Biochemist: The target is an HTH arsR-type domain-containing protein, and the chain shown may be one domain of it.
Target sequence: MDQKAVMIQEISSFFKVLGDKTRLSLLFLLEEESRNVSELAQALGMEQSAVSHQLKVLKDAKIVKSNRQGKSNYYSLDDGHIFTLLKQVRDHIQEDA
Starting nanobody, numbered like the target sequentially along the chain: QVQLQESGGGLVQAGGSLRLSCAASGRTSSLIAMGWFRQAPGKEREFVTAINLDFDSANYADSVKGRFTISRDNAKNTAYLQMNSLKPEDTAVYYCAGRDLFKRRRGGAYDYWGQGTQVTVSS

Predicted starting complex, target first:
């Protein structure tokens, strides 16, 4: 498989992870500040186990990261590239709004 | 841009039941979650429950798990709170709240609030 075909497959897989309304909702909450599972679950009206599962999908895809603070894991966007991507997409969607 | 109106509050004896309703109007397509908070006299407003409008999931405060059930009717843009096995400590003003998909809120706060409905549980 040539390098261009591998890159296209990887980009496609990345966007499939992002192309979920629940996962995007989590990312928008994390854009402002790091949060733990309980806070995210309350903000979205979801069971904590459902939020944890979605965060694991995002973490495995290197879209979010976790950091332990006391007894809780706090989540945030993995790096500045993820933040920039979300901002650009949101700006584009809101261009005519 | 979203208006919320609660109904169904009142006086009930301990062990009794009440059903609260919250009707949403306006630009409701922007809502991701609807929920209920409550505030007893002299106390801070506390989270009770919320339901996600796009996912089959709900979140409950520990103090109400097993006694309260949140549900929704998407056709009417209405959320319901069924309150069973009520206790005097459930006495409070209950506020319907809504979370907007696109608004930013520090601390994960909800964006839209109703005027509140009084629930009083007598012993």
């Amino acid at each position: 498989m040539d390098q261009k075909a591998v890159m296209i497959q990887e980009i496609s897989s990345f966007f499939k992870v992002l192309g979920d309304k629940t996962r995007l909702s989590l990312l928008f909450l994390l854009e402002e500040e790091s949060r733990n599972v309980s806070e995210l679950a309350q903000a979205l009206g979801m069971e904590q186990s459902a939020v944890s599962h979605q965060l694991k999908v995002l973490k495995d895809a290197k879209i979010v990261k976790s950091n332990r603070q006391g007894k809780s894991n706090y989540y945030s966007l993995d790096d500045g590239h993820i933040f920039t991507l979300l901002k650009q997409v949101r700006d584009h969607i809101q261009e005519d709004a | 841009q979203v208006q919320l109106q609660e109904s169904g509050g009142g006086l009930v004896q301990a062990g009794g039941s009440l059903r609260l309703s919250c009707a949403a109007s306006g630009r409701t397509s922007s809502l991701i979650a609807m929920g209920w908070f409550r505030q007893a006299p002299g106390k801070e407003r506390e989270f009770v429950t919320a339901i996600n409008l796009d996912f089959d999931s709900a979140n409950y405060a520990d103090s109400v798990k097993g006694r309260f059930t949140i549900s929704r009717d998407n056709a009417k843009n209405t959320a319901y709170l069924q309150m069973n096995s009520l206790k005097p400590e459930d006495t409070a003003v209950y506020y319907c709240a809504g979370r907007d998909l696109f608004k930013r809120r520090r601390g994960g706060a909800y964006d839209y609030w109703g005027q509140g409905t009084q629930v009083t549980v007598s012993s």
Every structure and binding outcome discussed here was computed by a structure prediction model, not measured. The first round combines three substitutions: N52D and D54T in CDR2, and Y110W in CDR3. What do they do?

Structural biologist: Together they are expected to hurt badly, so the working design stays as it was. In the starting model, the binder's Asn52 side chain hydrogen-bonds to the backbone of target Leu44, Asp54 forms a salt bridge with target Lys21, and Tyr110 hydrogen-bonds to the backbone of target Gln42 and Ala43. With the substitutions, the model finds no placement it trusts. D54T removes the charge that pairs with Lys21, which may contribute, but the round cannot divide the blame.

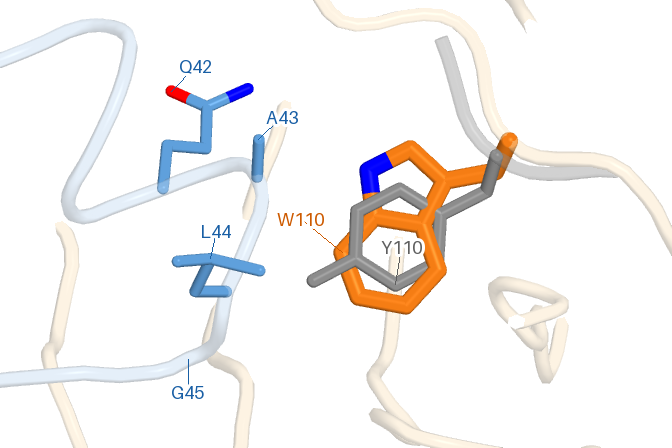
Y110W laid onto the earlier design's pose, with target residues Gln42, Ala43, Leu44 and Gly45; the old side chain is gray, the new one orange and the target blue. Dashes in these pictures mark polar contacts in a single prediction; the text follows the consensus of the predictions, so the two can differ.

Biochemist: Next is F102W alone, in CDR3. Phe102 starts with only a light contact to target Gln94. Does a larger aromatic change anything?

Structural biologist: No clear change is expected, and the substitution is not carried forward. Trp102 does reach more of the target, resting against Phe28, Arg90 and Ile93. The larger ring probably accounts for the added contact, yet that brings no predicted gain by itself.

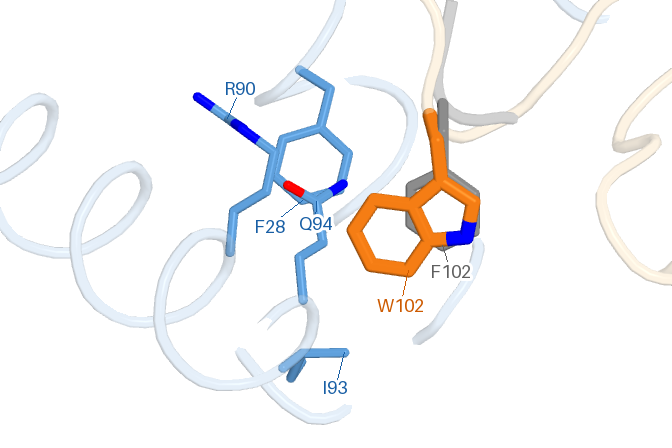
F102W in close-up, with target residues Phe28, Arg90, Ile93 and Gln94.

Biochemist: The following round is S57Y, a single substitution in CDR2. What happens when this small side chain becomes a large aromatic one?

Structural biologist: It is expected to hurt badly. Ser57 lightly touches target Gly45, Met46 and Glu47, and with Tyr57 the predicted complex loses its confident placement. The likely reason is size: the tyrosine may be too bulky for this close approach. Ser57 stays.

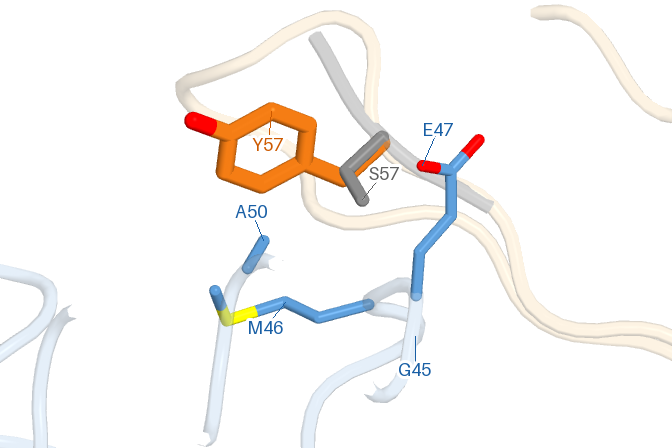
S57Y in close-up, with target residues Gly45, Met46, Glu47 and Ala50.

Biochemist: Now a pair: A50V in CDR2 and Y110F in CDR3. One adds a little bulk, and the other removes a hydroxyl. How do they fare?

Structural biologist: The pair is expected to hurt badly, and neither is kept. Ala50 sits lightly against target Gln42 and Gly45. Tyr110 loses the hydroxyl that could serve its hydrogen bonds to the backbone of Gln42 and Ala43. Either change could matter, and no reliable pose remains to tell them apart.

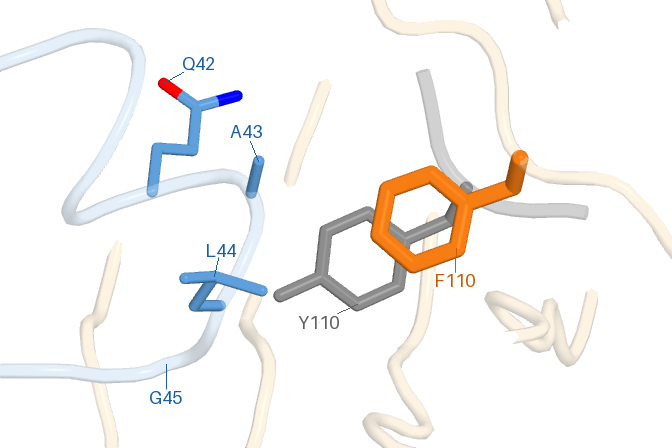
Y110F in close-up, with target residues Gln42, Ala43, Leu44 and Gly45.

Biochemist: N52Y comes next, on its own. Can tyrosine stand in for the CDR2 asparagine?

Structural biologist: This substitution is expected to hurt badly. Asn52 uses its side chain to hydrogen-bond to the Leu44 backbone, shares a backbone-to-backbone hydrogen bond with target Gly45, and lies against Gly45 and Met46. Tyrosine is much larger and lacks the amide group, so it probably cannot replace that compact polar contact. The working design keeps Asn52.

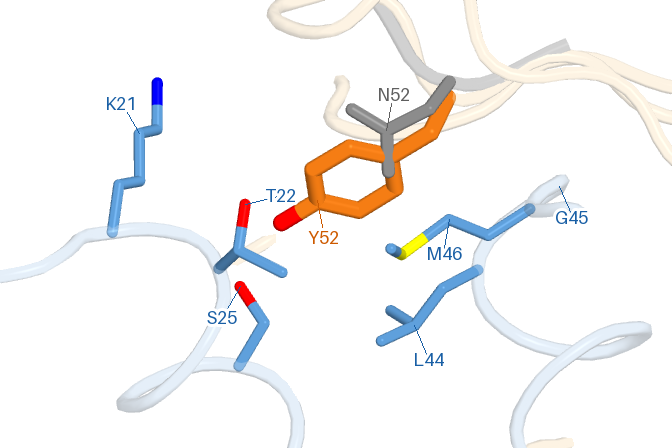
N52Y laid onto the earlier design's pose, with target residues Lys21, Thr22, Ser25, Leu44, Gly45 and Met46.

Biochemist: Another CDR2 round makes three substitutions: D54L, S57N and A58T. What is the result?

Structural biologist: As a set, they are expected to hurt badly, and none is adopted. D54L gives up the negative charge facing Lys21, a plausible part of the problem. Ser57 has its light contacts with Gly45, Met46 and Glu47, while Ala58 pairs with Gly45 backbone to backbone. The model offers no dependable pose for the new side chains, so their separate effects stay unknown.

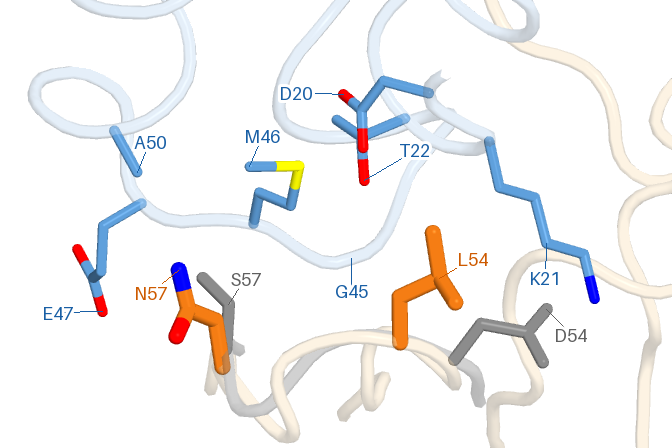
S57N and D54L in close-up, with target residues Asp20, Lys21, Thr22, Gly45, Met46 and Glu47, and Ala50.

Biochemist: The next combination is N52Y and S57G in CDR2 with R99I in CDR3. Does the company change the answer for Tyr52?

Structural biologist: It does not: the round is expected to hurt badly. N52Y had the same large predicted cost alone, so it may be enough to explain this result. Arg99 had rested against target Leu29 and Ala43, but this round says little about R99I or S57G. All three original residues remain.

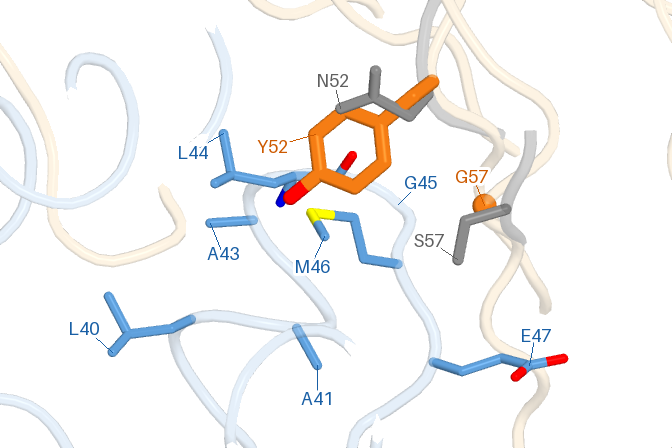
N52Y and S57G laid onto the earlier design's pose, with target residues Leu40, Ala41, Ala43, Leu44, Gly45, Met46 and Glu47.

Biochemist: Then come F55N and A58N in CDR2, with G107Y in CDR3. What do these three do?

Structural biologist: No clear change is expected, so the working design is left alone. Asn55 still has only a light contact with Thr22, now also with Met46, and Asn58 keeps the backbone pairing with Gly45 while adding one with Glu47. Tyr107 loses the backbone hydrogen bond that Gly107 made to Glu33, and binder Arg104 loses its salt bridge with Glu32. The gains and losses may offset each other, but the contacts do not prove it.

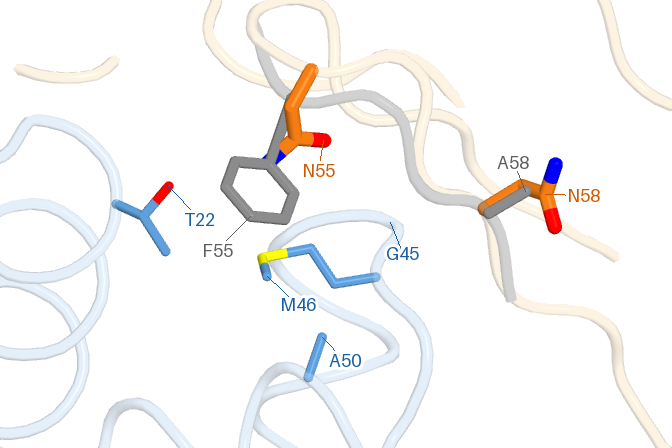
A58N and F55N in close-up, with target residues Thr22, Gly45, Met46 and Ala50.

Biochemist: This round takes A33P in CDR1, S57D in CDR2 and F102A in CDR3. How does the trio do?

Structural biologist: It is expected to hurt badly. Ala33 had been resting against Leu44, Ser57 near Gly45, Met46 and Glu47, and Phe102 near Gln94. S57D places a negative charge in a region that includes Glu47, so repulsion is possible, though the bundle cannot single it out. The working design is unchanged.

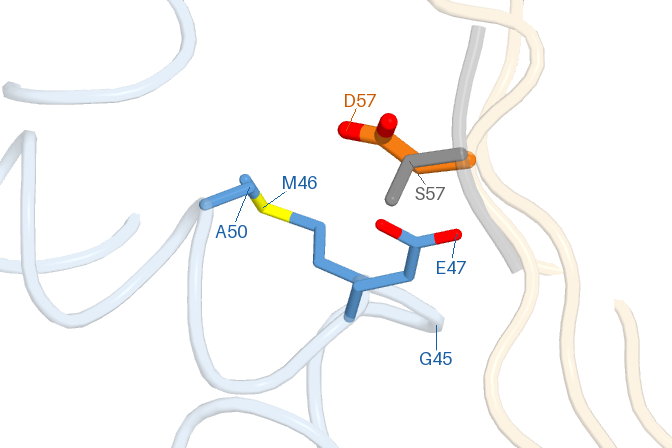
S57D laid onto the earlier design's pose, with target residues Gly45, Met46, Glu47 and Ala50.

Biochemist: A50L is tried alone. What does a larger aliphatic side chain do at this CDR2 position?

Structural biologist: It is expected to hurt badly, and Ala50 is retained. The alanine lies lightly against Gln42 and Gly45, and no trustworthy pose survives its replacement. Leucine's extra bulk is the simplest explanation. That also makes A50V a suspect in its earlier pairing with Y110F, without settling the matter.

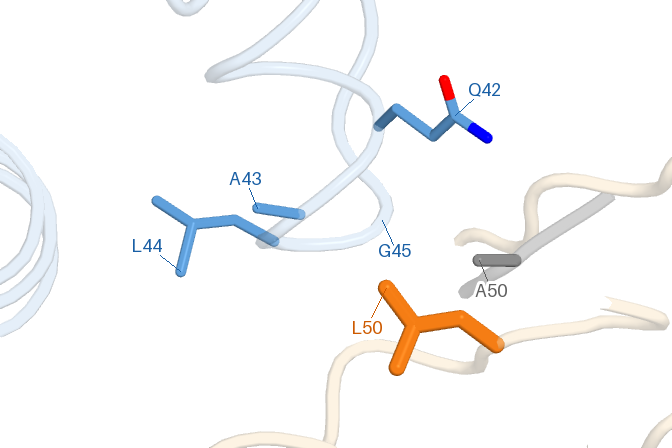
A50L in close-up, with target residues Gln42, Ala43, Leu44 and Gly45.

Biochemist: Now A33S in CDR1 is combined with F102W in CDR3. What does the pair do?

Structural biologist: The pair is expected to help, and both substitutions enter the working design. Ser33 keeps the contact with Leu44 and its side chain adds a hydrogen bond to the Ala43 backbone. Trp102 rests against Phe28, Ile93 and Gln94. Since F102W alone brought no clear change, the added polar contact from Ser33 may matter, but A33S was not tested alone and the two could act together.

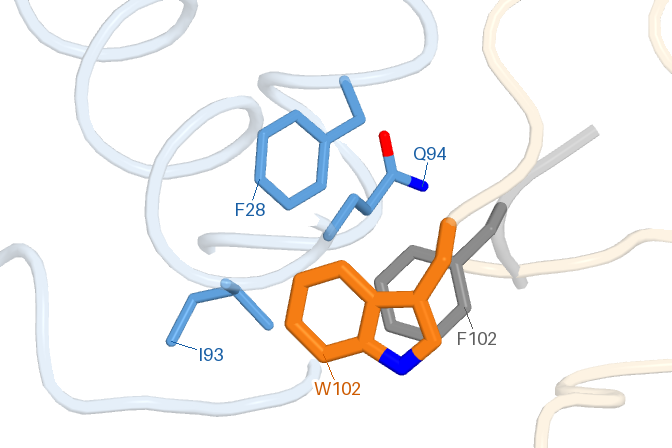
F102W in close-up, with target residues Phe28, Ile93 and Gln94.

Biochemist: Onto that design go A58T in CDR2, and G108N and Y110F in CDR3. What follows?

Structural biologist: This trio is also expected to help, and all three are carried forward. Thr58 preserves the backbone pairing with Gly45. Asn108 no longer has the light contacts Gly108 made with Glu32 and Arg35. Phe110 gives up Tyr110's hydrogen bonds but lies against Gln42 and Ala43, so the aromatic ring may be what counts there. The backbones of binder Arg105 and Gly107 also gain hydrogen bonds to Arg35. Credit belongs to the set.

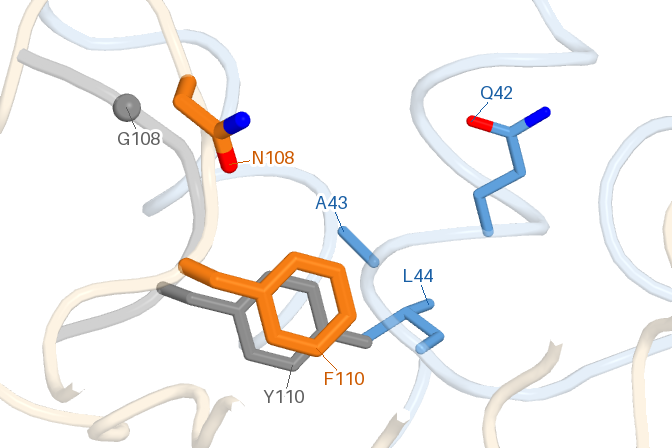
Y110F and G108N in close-up, with target residues Gln42, Ala43 and Leu44.

Biochemist: From there, S33R in CDR1 is paired with A109N in CDR3. Can these positions take larger polar side chains?

Structural biologist: Together, they are expected to hurt badly, and neither is kept. Ser33 had its hydrogen bond to the Ala43 backbone and its contact with Leu44, while Ala109 lightly touched Leu29, Arg35 and Ala43. Both new side chains are bigger, so crowding is a reasonable guess, but the model gives no firm pose to show which one matters.

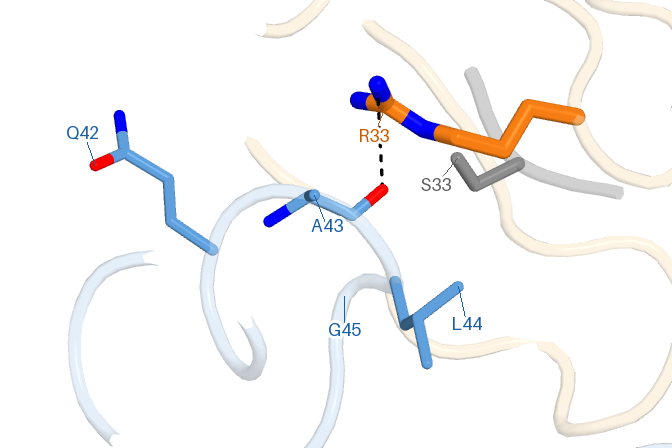
S33R in close-up, with target residues Gln42, Ala43, Leu44 and Gly45.

Biochemist: F55N returns, this time with G107H in CDR3. What is predicted?

Structural biologist: The pair is expected to hurt, though not as severely as the rounds that lose their pose. Asn55 has no steady contact, and His107 only grazes Glu33 where Gly107's backbone had hydrogen-bonded to Glu33 and Arg35. Binder Arg99 gains a salt bridge with Glu32, but Arg106 loses its own. Losing the glycine's backbone contacts may weigh most. The working design stands.

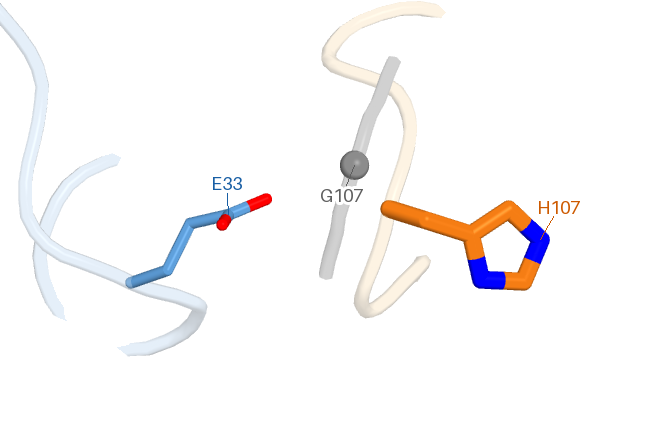
G107H in close-up, with target residue Glu33.

Biochemist: The next three are F55I in CDR2, with R104Q and G107E in CDR3. How do they compare?

Structural biologist: They are expected to hurt, and all are set aside. Ile55 finds Met46, but Gln104 keeps only a hydrogen bond to Glu31, where Arg104 had rested against Glu31, Glu32 and Arg90. Glu107 has no steady contact. Swapping a positive side chain for a neutral one beside two target glutamates is a plausible cost, even though it also removes the like charge near Arg90. The round does not isolate it.

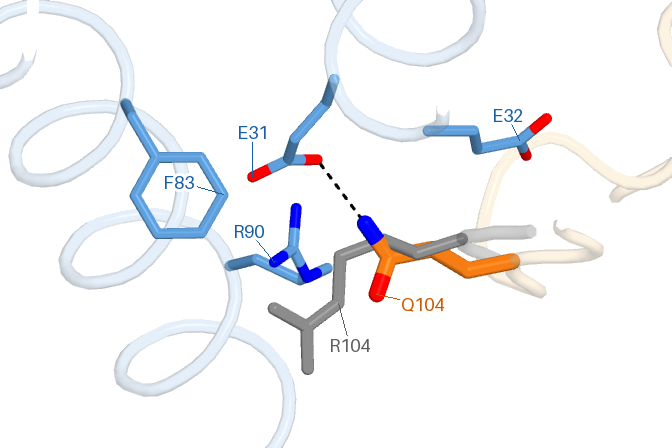
R104Q in close-up, with target residues Glu31, Glu32, Phe83 and Arg90.

Biochemist: R99I is now tried alone in CDR3. What happens when this arginine becomes aliphatic?

Structural biologist: It is expected to help, and Ile99 joins the working design. Arg99 had rested against Leu29, whereas Ile99 sits against Ala43. A nonpolar side chain plausibly suits this nonpolar surface better than a charged one. Nearby, the backbone of binder Leu101 gains a hydrogen bond to Arg90, and Arg105 now rests against Leu29.

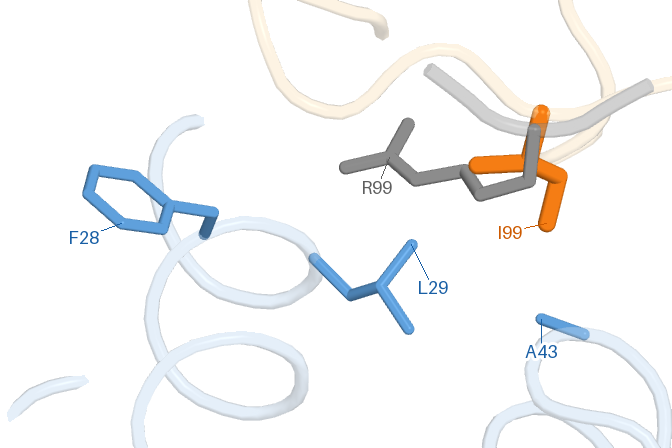
R99I in close-up, with target residues Phe28, Leu29 and Ala43.

Biochemist: With that in place, D54E in CDR2 and L101R in CDR3 are made together. What do they do?

Structural biologist: The pair is expected to hurt, so neither is adopted. Glu54 keeps both the contact and the salt bridge with Lys21. Leu101, by contrast, had rested against Ser25 and Leu29, and Arg101 merely grazes Phe28. Putting a charge in place of a nonpolar side chain looks the likelier cause, but D54E was not tested separately.

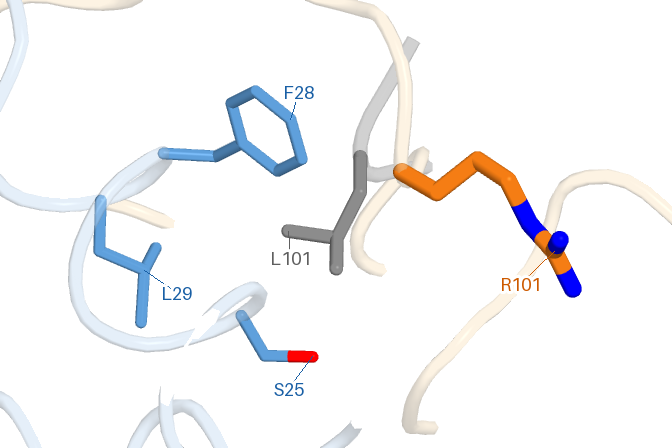
L101R in close-up, with target residues Ser25, Phe28 and Leu29.

Biochemist: F55S is next, alone in CDR2. Does the phenylalanine matter?

Structural biologist: No clear change is expected, and Phe55 stays by default. It had only a light contact with Thr22, and Ser55 has no steady one. So little was at stake that its loss may simply count for little.

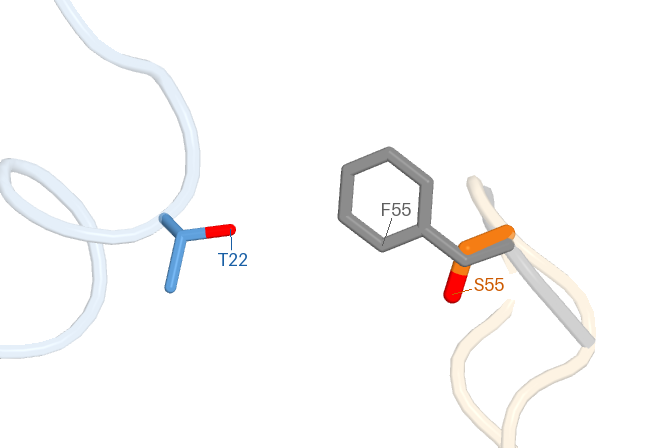
F55S in close-up, with target residue Thr22.

Biochemist: And R105K, in CDR3, which keeps the positive charge?

Structural biologist: Again, no clear change is expected, and Arg105 is retained. Lys105 still rests against Leu29, and its backbone gains a hydrogen bond to Arg35, while Phe110 loses its contact with Gln42. The like-for-like charge fits such a small effect.

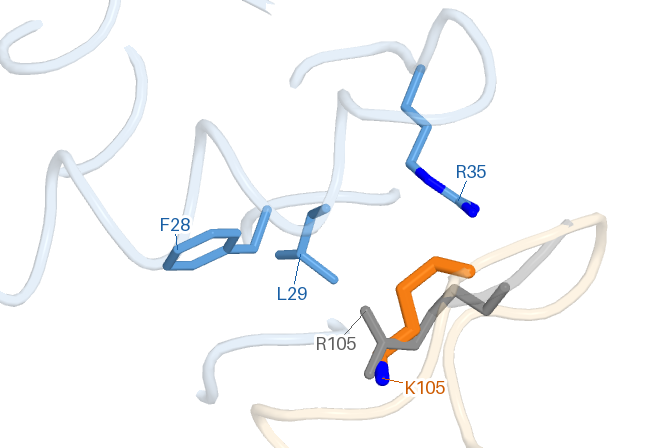
R105K in close-up, with target residues Phe28, Leu29 and Arg35.

Biochemist: Which design comes out best overall, then?

Structural biologist: It is the working design after R99I, carrying A33S, A58T, R99I, F102W, G108N and Y110F. It is predicted to be a far better binder than the starting one, with a confident modelled interface.
Final nanobody sequence: QVQLQESGGGLVQAGGSLRLSCAASGRTSSLISMGWFRQAPGKEREFVTAINLDFDSTNYADSVKGRFTISRDNAKNTAYLQMNSLKPEDTAVYYCAGIDLWKRRRGNAFDYWGQGTQVTVSS

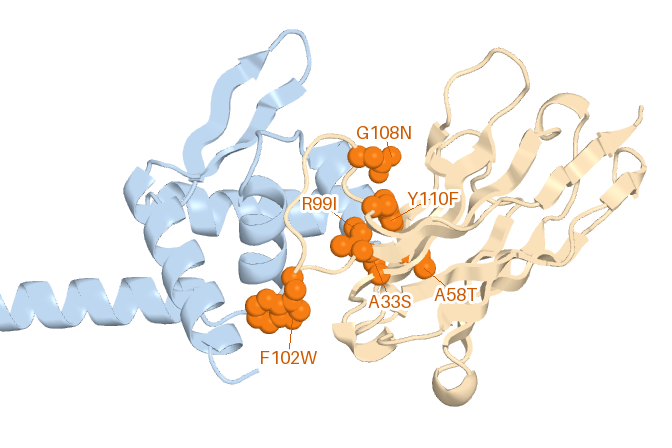
The whole final complex, with the target pale blue, the binder pale orange and the side chains that differ from the start shown as orange spheres.

Biochemist: What does this target want from a binder?

Structural biologist: The predictions favor a compact CDR2 against target residues 42 to 47. Keep Asn52 for the Leu44 backbone, and small residues at 50 and 57: A50L, N52Y and S57Y each carry a large predicted cost alone. Position 58 can be threonine, whose backbone still pairs with Gly45. An acidic residue at 54 suits Lys21. Asp54 is the safer choice, since glutamate keeps the salt bridge but was tried only alongside L101R.

At position 33, a small serine that reaches the Ala43 backbone is favored, while proline and arginine appear only in rounds expected to hurt badly. In CDR3, the predictions favor nonpolar residues near the Leu29 and Ala43 surface: isoleucine at 99, with the clearest support, leucine at 101 and phenylalanine at 110. Tryptophan at 102 adds contact around Ile93 and Gln94, but its benefit is unproven alone. Arg104 suits Glu31 and Glu32 despite nearby Arg90, and Gly107 offers backbone hydrogen bonds to Glu33 and Arg35; the evidence for keeping both comes from combined substitutions. Position 55 tolerates serine, and 105 tolerates lysine.

What to avoid, then, is bulk in the tight CDR2 contacts, loss of the negative charge facing Lys21, and charge where CDR3 meets nonpolar surface.